# A nanobody against an arginine-rich patch

An arginine projects from a helix of the target, a bacterial DNA breaking-rejoining protein, and meets both acidic and aromatic side chains of the starting nanobody. Around it lie more arginines, some polar residues, and exposed isoleucine and methionine side chains.

Target sequence: MTRLFLSLVAALLAANTVLADDIRTERVRFHKGASSATVEGRIRGYESVDYLLGAREGQLMNVSMATDNRSNYFNVIAPGKTNEAMFIGSISGNQFEGTLPASGDYKIRVYLMRNAARRDEAAKYRLEMIVN

Starting nanobody: QVQLQESGGGSVQAGGSLRLSCVASGSFTTLLDVDWYRQAPGKQRELVAGITIHRDTNYGDFVKGRFTISRDNAKNTVYLQMDSLKPEDTAVYYCAAEVVLPNGEMADYWGHGTQVTVSS

A model of the two together, with the target as the first chain:
């Protein structure tokens, strides 16, 4: 009886969490001395991307997005929340400014509005994130 | 707990009209986008019409100007006006909606459907 079988089970569980195909996660890193970053991406249908951005309570965050699809938005999700948003782009538009309520990893979730996702629409976007 | 309730279905002769309603009720803060779908026996579910929170609309190709989607946000209601109905429009019509829950999560719901029957 070898410990390799137990390691295989643990690896399958980790692989299942990594292979959640509807959400991709990317860590945002600022260049040395910078307070901003820009990323470009594309999504289709029900795909979404979580951009992880480390920040501290009391900092001012700005997030803006340019996109080729008017149904493409982002939400801001505070540390410790899975899906509960503090900012919903499909209501408020593609510009967020706010003083941060907690320290930790913020998720900037880029997505298509559900009706556009059902139609299998696609979007190309450019996301700018600033933390002061 | 959010519910979508369709109403306004029924039987009409070809060339007739029906107005469907989709009412959203329960615990939510915002009704985002709403679509109408239809499904006939043995066929795939297909998009009929959609309307965004910003009132942008789109229609399935088969609609050809015969249907109009609209919304009344004060009543959390979306309407589908169906004119010049054809036997081919016979199907169960479903509304589907995305809402914002009181905790800030977004959630997706489907209604139970309403039957539309168009006779020759």

All structures and binding effects here are computed rather than measured. Numbering is sequential along each chain and follows no antibody scheme.

That arginine is target Arg118, which forms salt bridges with binder Asp35 and Asp108. CDR1 also covers target Ile91 and Met113, CDR2 reaches Arg70, and CDR3 runs past Ala85, Ile88 and Tyr111.

## Around the target's exposed isoleucines

Following the introduction of asparagine in place of Ile51 and methionine in place of Val100, predicted binding is reduced. Binder Ile51 only grazes target Asn115, and asparagine finds no lasting partner. Met100 keeps valine's contact with target Ile88 and extends to Ile91. Although binder Asp33 gains a salt bridge to target Arg118, CDR3 loses its backbone hydrogen bond to Ala85 and its salt bridge to Arg114. Those losses may outweigh the gains, and neither swap is kept.

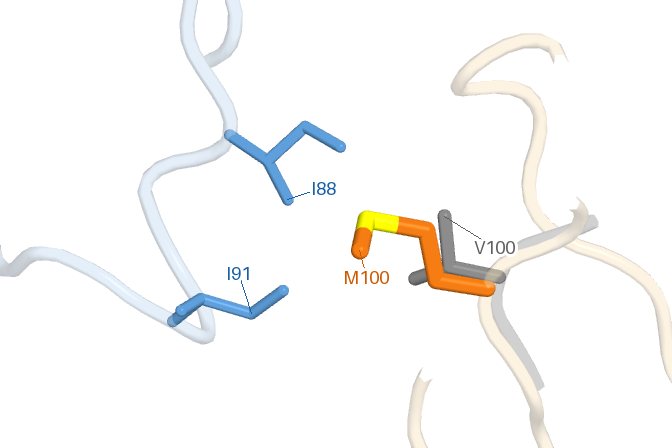
Methionine in place of Val100 near target Ile88 and Ile91, with the old side chain gray, the new one orange and target residues blue. Here and below, any dashes link polar atoms that lie close in one sampled model; the description keeps to bonds found in a majority of the models.

Once the binder has glutamate in place of His54 and phenylalanine in place of Asn103, the modelled interaction is severely undermined. His54 hydrogen-bonds to the backbone of target Ser90, while Asn103 merely brushes target Glu84. The variant cannot be placed reliably, so its contacts are unknown. Glutamate could not replace histidine as a hydrogen-bond donor, but either swap may be responsible. The starting design remains the running best.

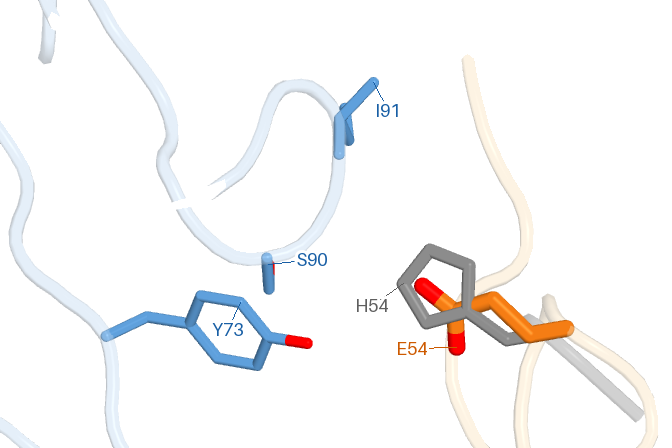
Glutamate in place of His54, laid onto the earlier pose beside target Tyr73, Ser90 and Ile91.

## CDR3 along target Ala85 and Tyr111

With leucine in place of Gly104 and glutamine in place of Met106, the variant is predicted to bind tighter than the running best. Leu104 preserves the backbone-to-backbone hydrogen bond with target Ala85. Where Met106 rests against target Ile88 and Tyr111, the glutamine amide hydrogen-bonds to Asn75 and Tyr111, plausibly satisfying polar groups that methionine cannot. Binder Leu32 also picks up target Met113, and binder Trp110 meets Arg118. The swaps share the credit, and both carry forward.

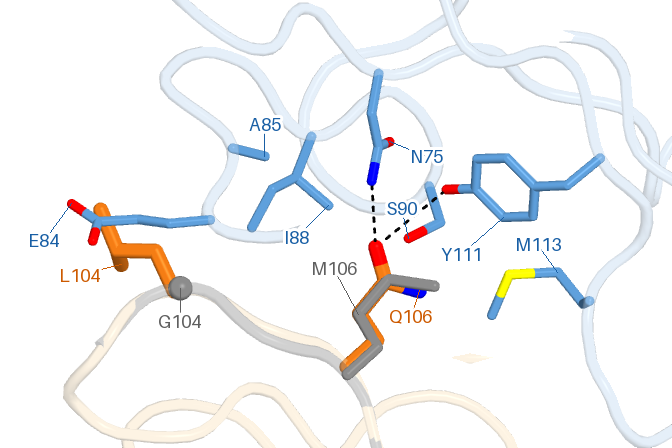
Leucine in place of Gly104 and glutamine in place of Met106, near target Asn75, Ala85, Ile88 and Tyr111.

Given serine in place of Thr29 and asparagine in place of Leu104, the model expects essentially unaltered binding. Neither residue at 29 engages the target steadily. Asn104 keeps the backbone pairing with target Ala85, adds a hydrogen bond to that same backbone and touches Ile88. Meanwhile binder Leu32 leaves target Met113, and binder Tyr37 loses a hydrogen bond to Arg118. Gains and losses may cancel, and the running best stands.

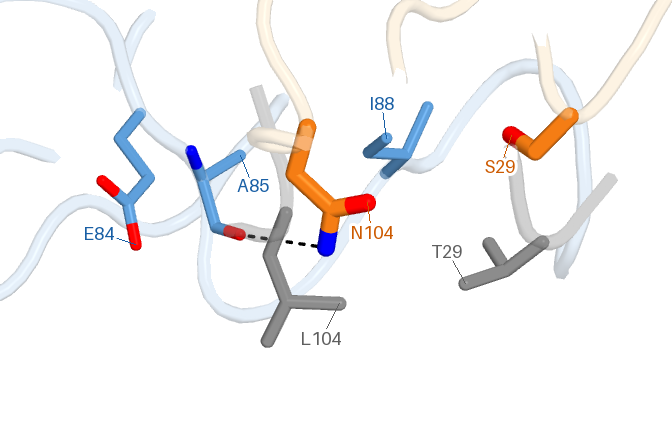
Serine in place of Thr29 and asparagine in place of Leu104, with target Glu84, Ala85 and Ile88.

Judged against the running best, a variant with valine in place of Ile53, glutamine in place of Ala96 and isoleucine in place of Leu104 has a looser predicted hold. Position 53 stays marginal, skimming target Ser90. Gln96 hydrogen-bonds to target Arg118, which alanine hardly reaches, but binder Asp35 loses its salt bridge there. Ile104 lies against target Glu84, Ala85 and Ile88 without the backbone hydrogen bond, perhaps because branching close to the main chain constrains the loop. None of these swaps is kept.

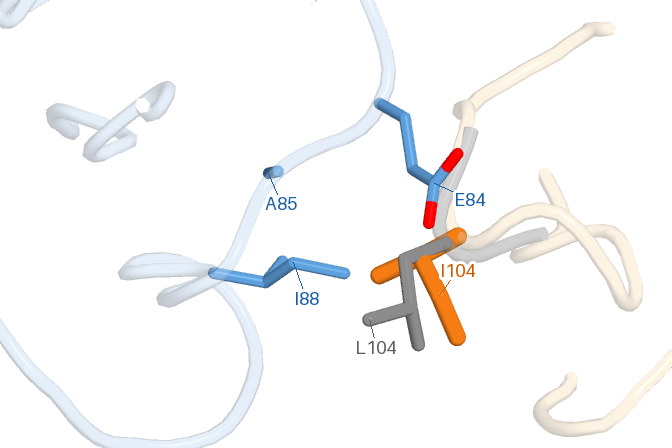
Isoleucine in place of Leu104, beside target Glu84, Ala85 and Ile88.

According to the prediction, asparagine in place of Leu104 with valine in place of Asp108 makes the binder better at holding the target. Asn104 again adds its bond to target Ala85 and its contact with Ile88. Val108 stays against target Arg114 but gives up salt bridges to Arg114 and Arg118 and a backbone hydrogen bond to Asn16. The pose shifts: binder Asp35 now pairs with Arg114 too, and binder Asp33 bonds to the target backbone at Arg114 and Asn115.

Since Asn104 makes little difference alongside Ser29, valine or the combination may drive the gain. A salt bridge can be dispensable, it seems, when other acids are nearby. Both swaps carry forward.

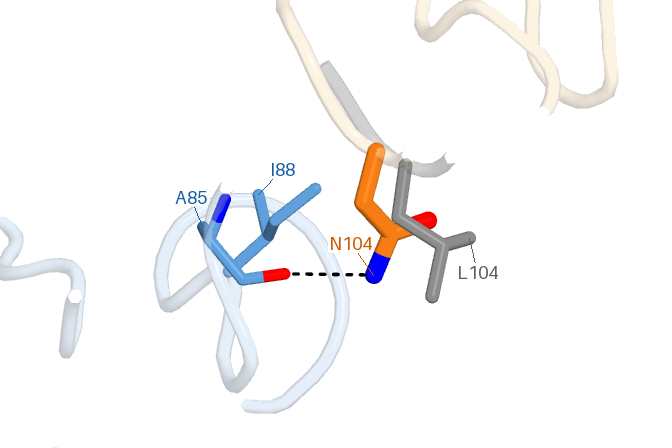
Asparagine in place of Leu104, beside target Ala85 and Ile88.

## CDR2 and its neighbors, from the helix to target Arg70

Following a change to asparagine in place of Asp35, aspartate in place of Gly50 and valine in place of Tyr109, computed binding is about the same. Asn35 trades salt bridges with target Arg114 and Arg118 for a hydrogen bond to Asn115. Asp50, where glycine offers little contact, pairs with target Arg118 and Arg119. Position 109 has no steady partner either way. The negative charge effectively moves along the target helix, which may explain the tie. The running best is retained.

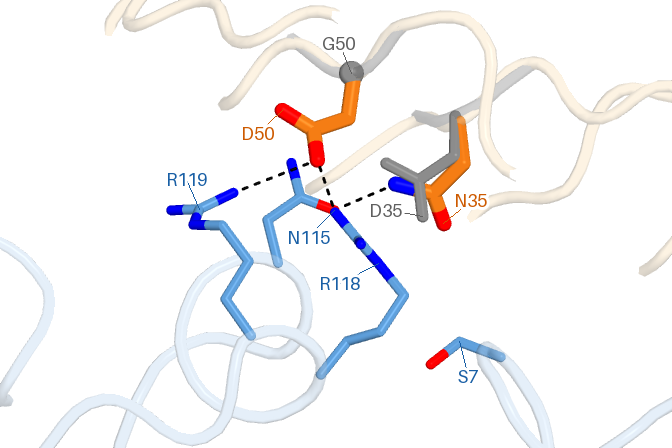
Asparagine in place of Asp35 and aspartate in place of Gly50, near target Asn115, Arg118 and Arg119.

Once histidine stands in place of Ile53 and tyrosine in place of Gln106, the predicted interaction is badly undermined. Ile53 lightly touches target Ser90 and Met113, and Gln106 hydrogen-bonds to target Asn75. No trustworthy pose emerges for the variant. A bulky ring may not fit where the amide does, though histidine could also contribute. Both swaps are dropped.

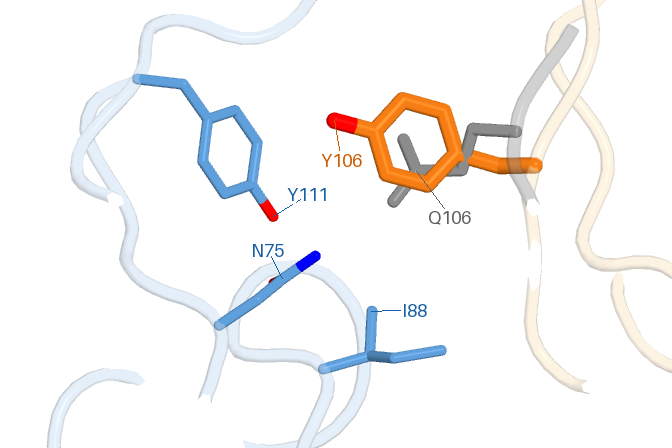
Tyrosine in place of Gln106, with target Asn75, Ile88 and Tyr111.

With isoleucine in place of Gly50, leucine in place of Ile53 and arginine in place of Asp56, the variant is expected to bind tighter than the running best. Ile50 settles against target Asn115 and Leu53 against target Ile91, giving real packing at positions that had only glancing contact. Arg56 exchanges a salt bridge with target Arg70 for packing against that residue and a hydrogen bond to its backbone. Like charges now sit close together, a cost these contacts may offset.

The pose shifts again, returning binder Leu32 and Asp33 to target Met113 while binder Asp35 lets go of Arg114. All three swaps carry forward, their separate contributions unresolved.

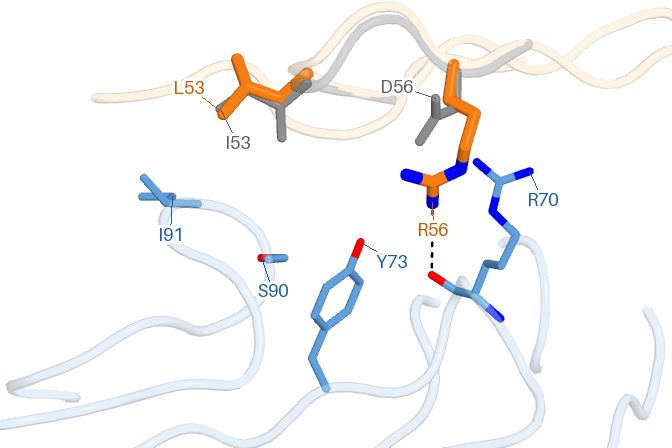
Arginine in place of Asp56 and leucine in place of Ile53, with target Arg70, Tyr73, Ser90 and Ile91.

## The edges of the site

Given asparagine in place of Thr30 and leucine in place of Tyr109, the model expects binding to stay much as it is. Asn30 lies against target Ile91 just as threonine does, and position 109 moves from target Asn16 to Ala15. These look like equivalent contacts, and neither swap is adopted.

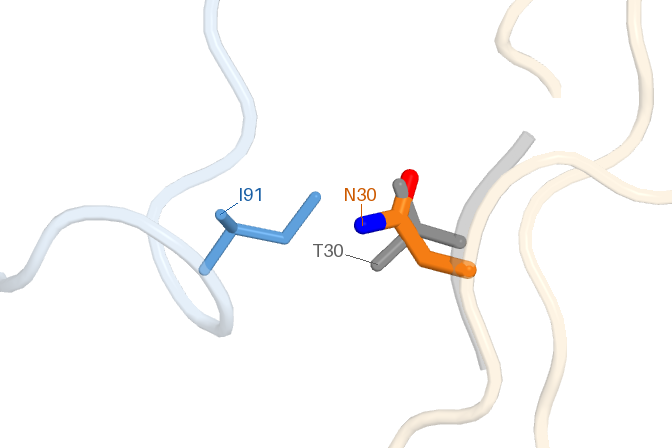
Asparagine in place of Thr30, beside target Ile91.

Judged against the running best, a variant with aspartate in place of Arg56 and lysine in place of Glu105 has a far looser modelled hold. Asp56 restores the salt bridge to target Arg70 but loses arginine's packing and backbone bond. Glu105 rests on target Asn83, whereas lysine only skims Asn83 and Glu84. Binder Glu98 also loses its contact with target Met113 and its bond to the Arg114 backbone. Both swaps look attractive on charge alone, so fit may matter more here. Neither is kept.

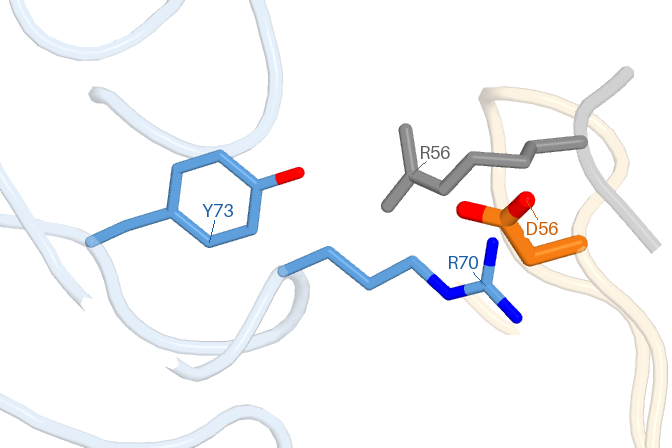
Aspartate in place of Arg56, with target Arg70 and Tyr73.

## Target Asn75 and Tyr111, together with Arg70

According to the prediction, aspartate in place of Arg56 with leucine in place of Gln106 makes the binder far worse at holding the target. There is no dependable pose to inspect. Leucine cannot reproduce glutamine's hydrogen bonds to target Asn75 and Tyr111, but the arginine that lies against target Arg70 is gone too, so the blame cannot be divided. The running best stays.

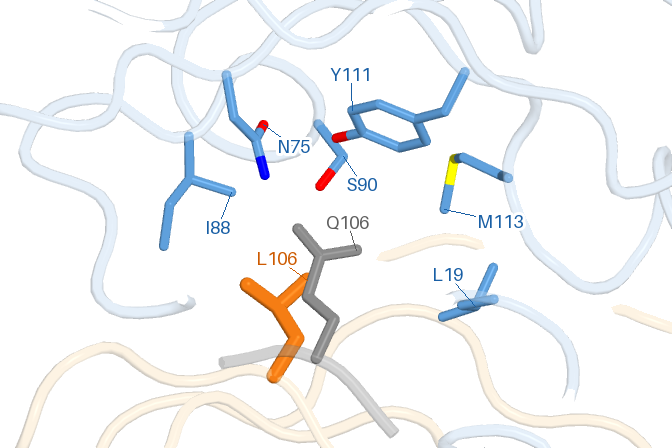
Leucine in place of Gln106, near target Asn75, Ile88, Tyr111 and Met113.

Following a change to tyrosine in place of Arg56, tyrosine in place of Ala96 and valine in place of Gln106, predicted binding is greatly reduced. Again the placement is uncertain. Valine lacks the reach and polarity to bond to target Asn75 and Tyr111, and Tyr56 may not reproduce arginine's fit against target Arg70. Tyr96 adds bulk where alanine has no steady target contact. Any of these could matter, and the variant is set aside.

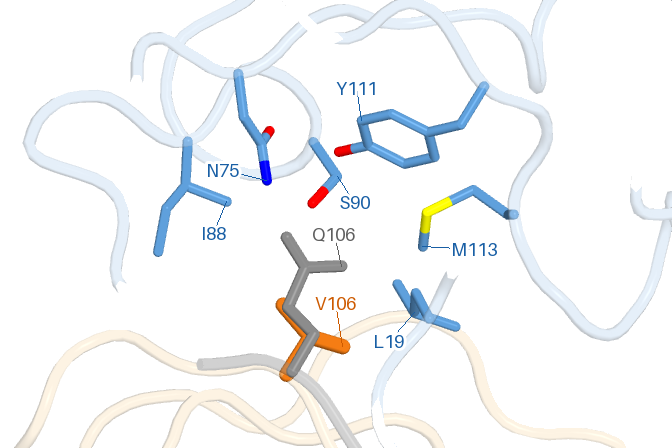
Valine in place of Gln106, near target Asn75, Ile88, Tyr111 and Met113.

## CDR1 against target Met113 and the helix

Once the binder carries lysine in place of Leu32 and arginine in place of Asp35, the computed interaction is sharply undermined. In the running best, Leu32 covers target Ile91 and Met113, while Asp35 bonds to target Asn115 and pairs with Arg118. The variant has no reliable pose, but a charge on a nonpolar patch and an arginine facing arginines are both plausible penalties. Neither swap survives.

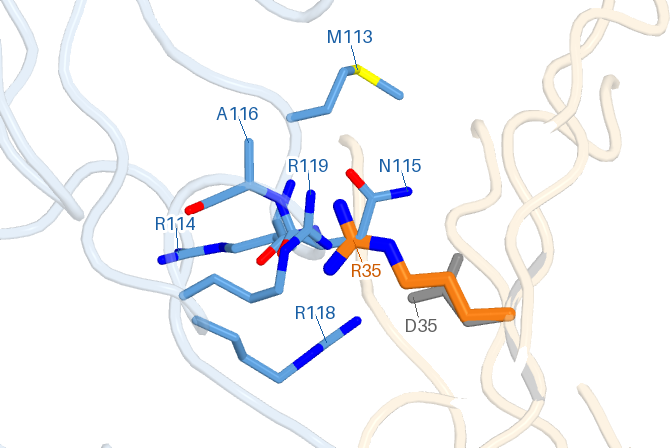
Arginine in place of Asp35, laid onto the earlier pose near target Arg114, Asn115, Arg118 and Arg119.

With threonine in place of Asp33 and threonine in place of Glu105, the variant is predicted to bind much more weakly than the running best. Asp33 lies against target Met113 and hydrogen-bonds to Asn115, while Thr33 scarcely reaches either. Binder Tyr37 also loses its bond to target Arg118, and binder Ile50 leaves Asn115. Thr105 keeps the contact with target Asn83, so suspicion falls on position 33, although that swap is not tested alone. Both are discarded.

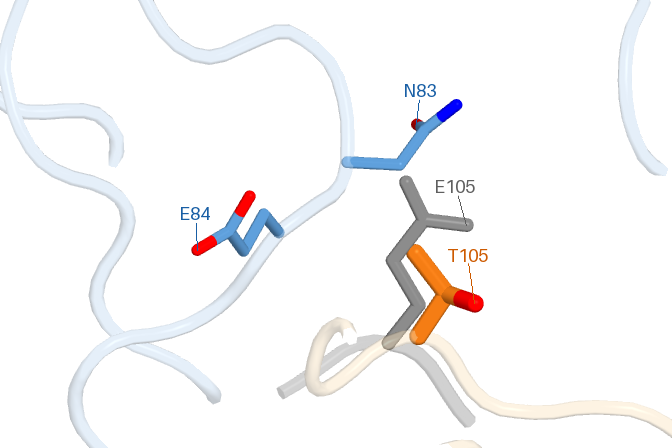
Threonine in place of Glu105, beside target Asn83 and Glu84.

## The whole interface

The overall best design carries Ile50, Leu53, Arg56, Asn104, Gln106 and Val108. Its interface is modelled with confidence, and its predicted binding is far better than that of the starting nanobody.

Final sequence: QVQLQESGGGSVQAGGSLRLSCVASGSFTTLLDVDWYRQAPGKQRELVAIITLHRRTNYGDFVKGRFTISRDNAKNTVYLQMDSLKPEDTAVYYCAAEVVLPNNEQAVYWGHGTQVTVSS

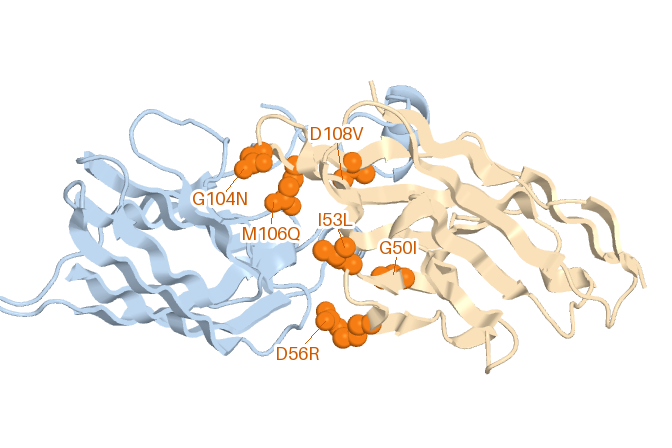
The final complex, with the target pale blue, the binder pale orange and side chains that differ from the start as orange spheres.

The predictions favor a binder that meets the target's basic helix with acidic and polar groups: Asp33 at Asn115, and Asp35 and Tyr37 at Arg118. They favor nonpolar side chains at binder 32 and 53 over target Ile91, at 50 against Asn115 and at 108 against Arg114. In CDR3, they favor a residue at 104 that preserves backbone pairing with target Ala85, and glutamine at 106 for Asn75 and Tyr111. In CDR2, His54 and Arg56 supply hydrogen bonds to the target backbone, while binder positions 29, 30 and 109 appear tolerant of the swaps tried.

Because the swaps come in groups, the cautions are inferences. The predictions disfavor nonpolar or aromatic replacements for binder Gln106, positive charge at 32, 35 or 105, glutamate at 54, and the loss of Asp33. Across this site, they favor close packing and satisfied hydrogen bonds over charge matching alone.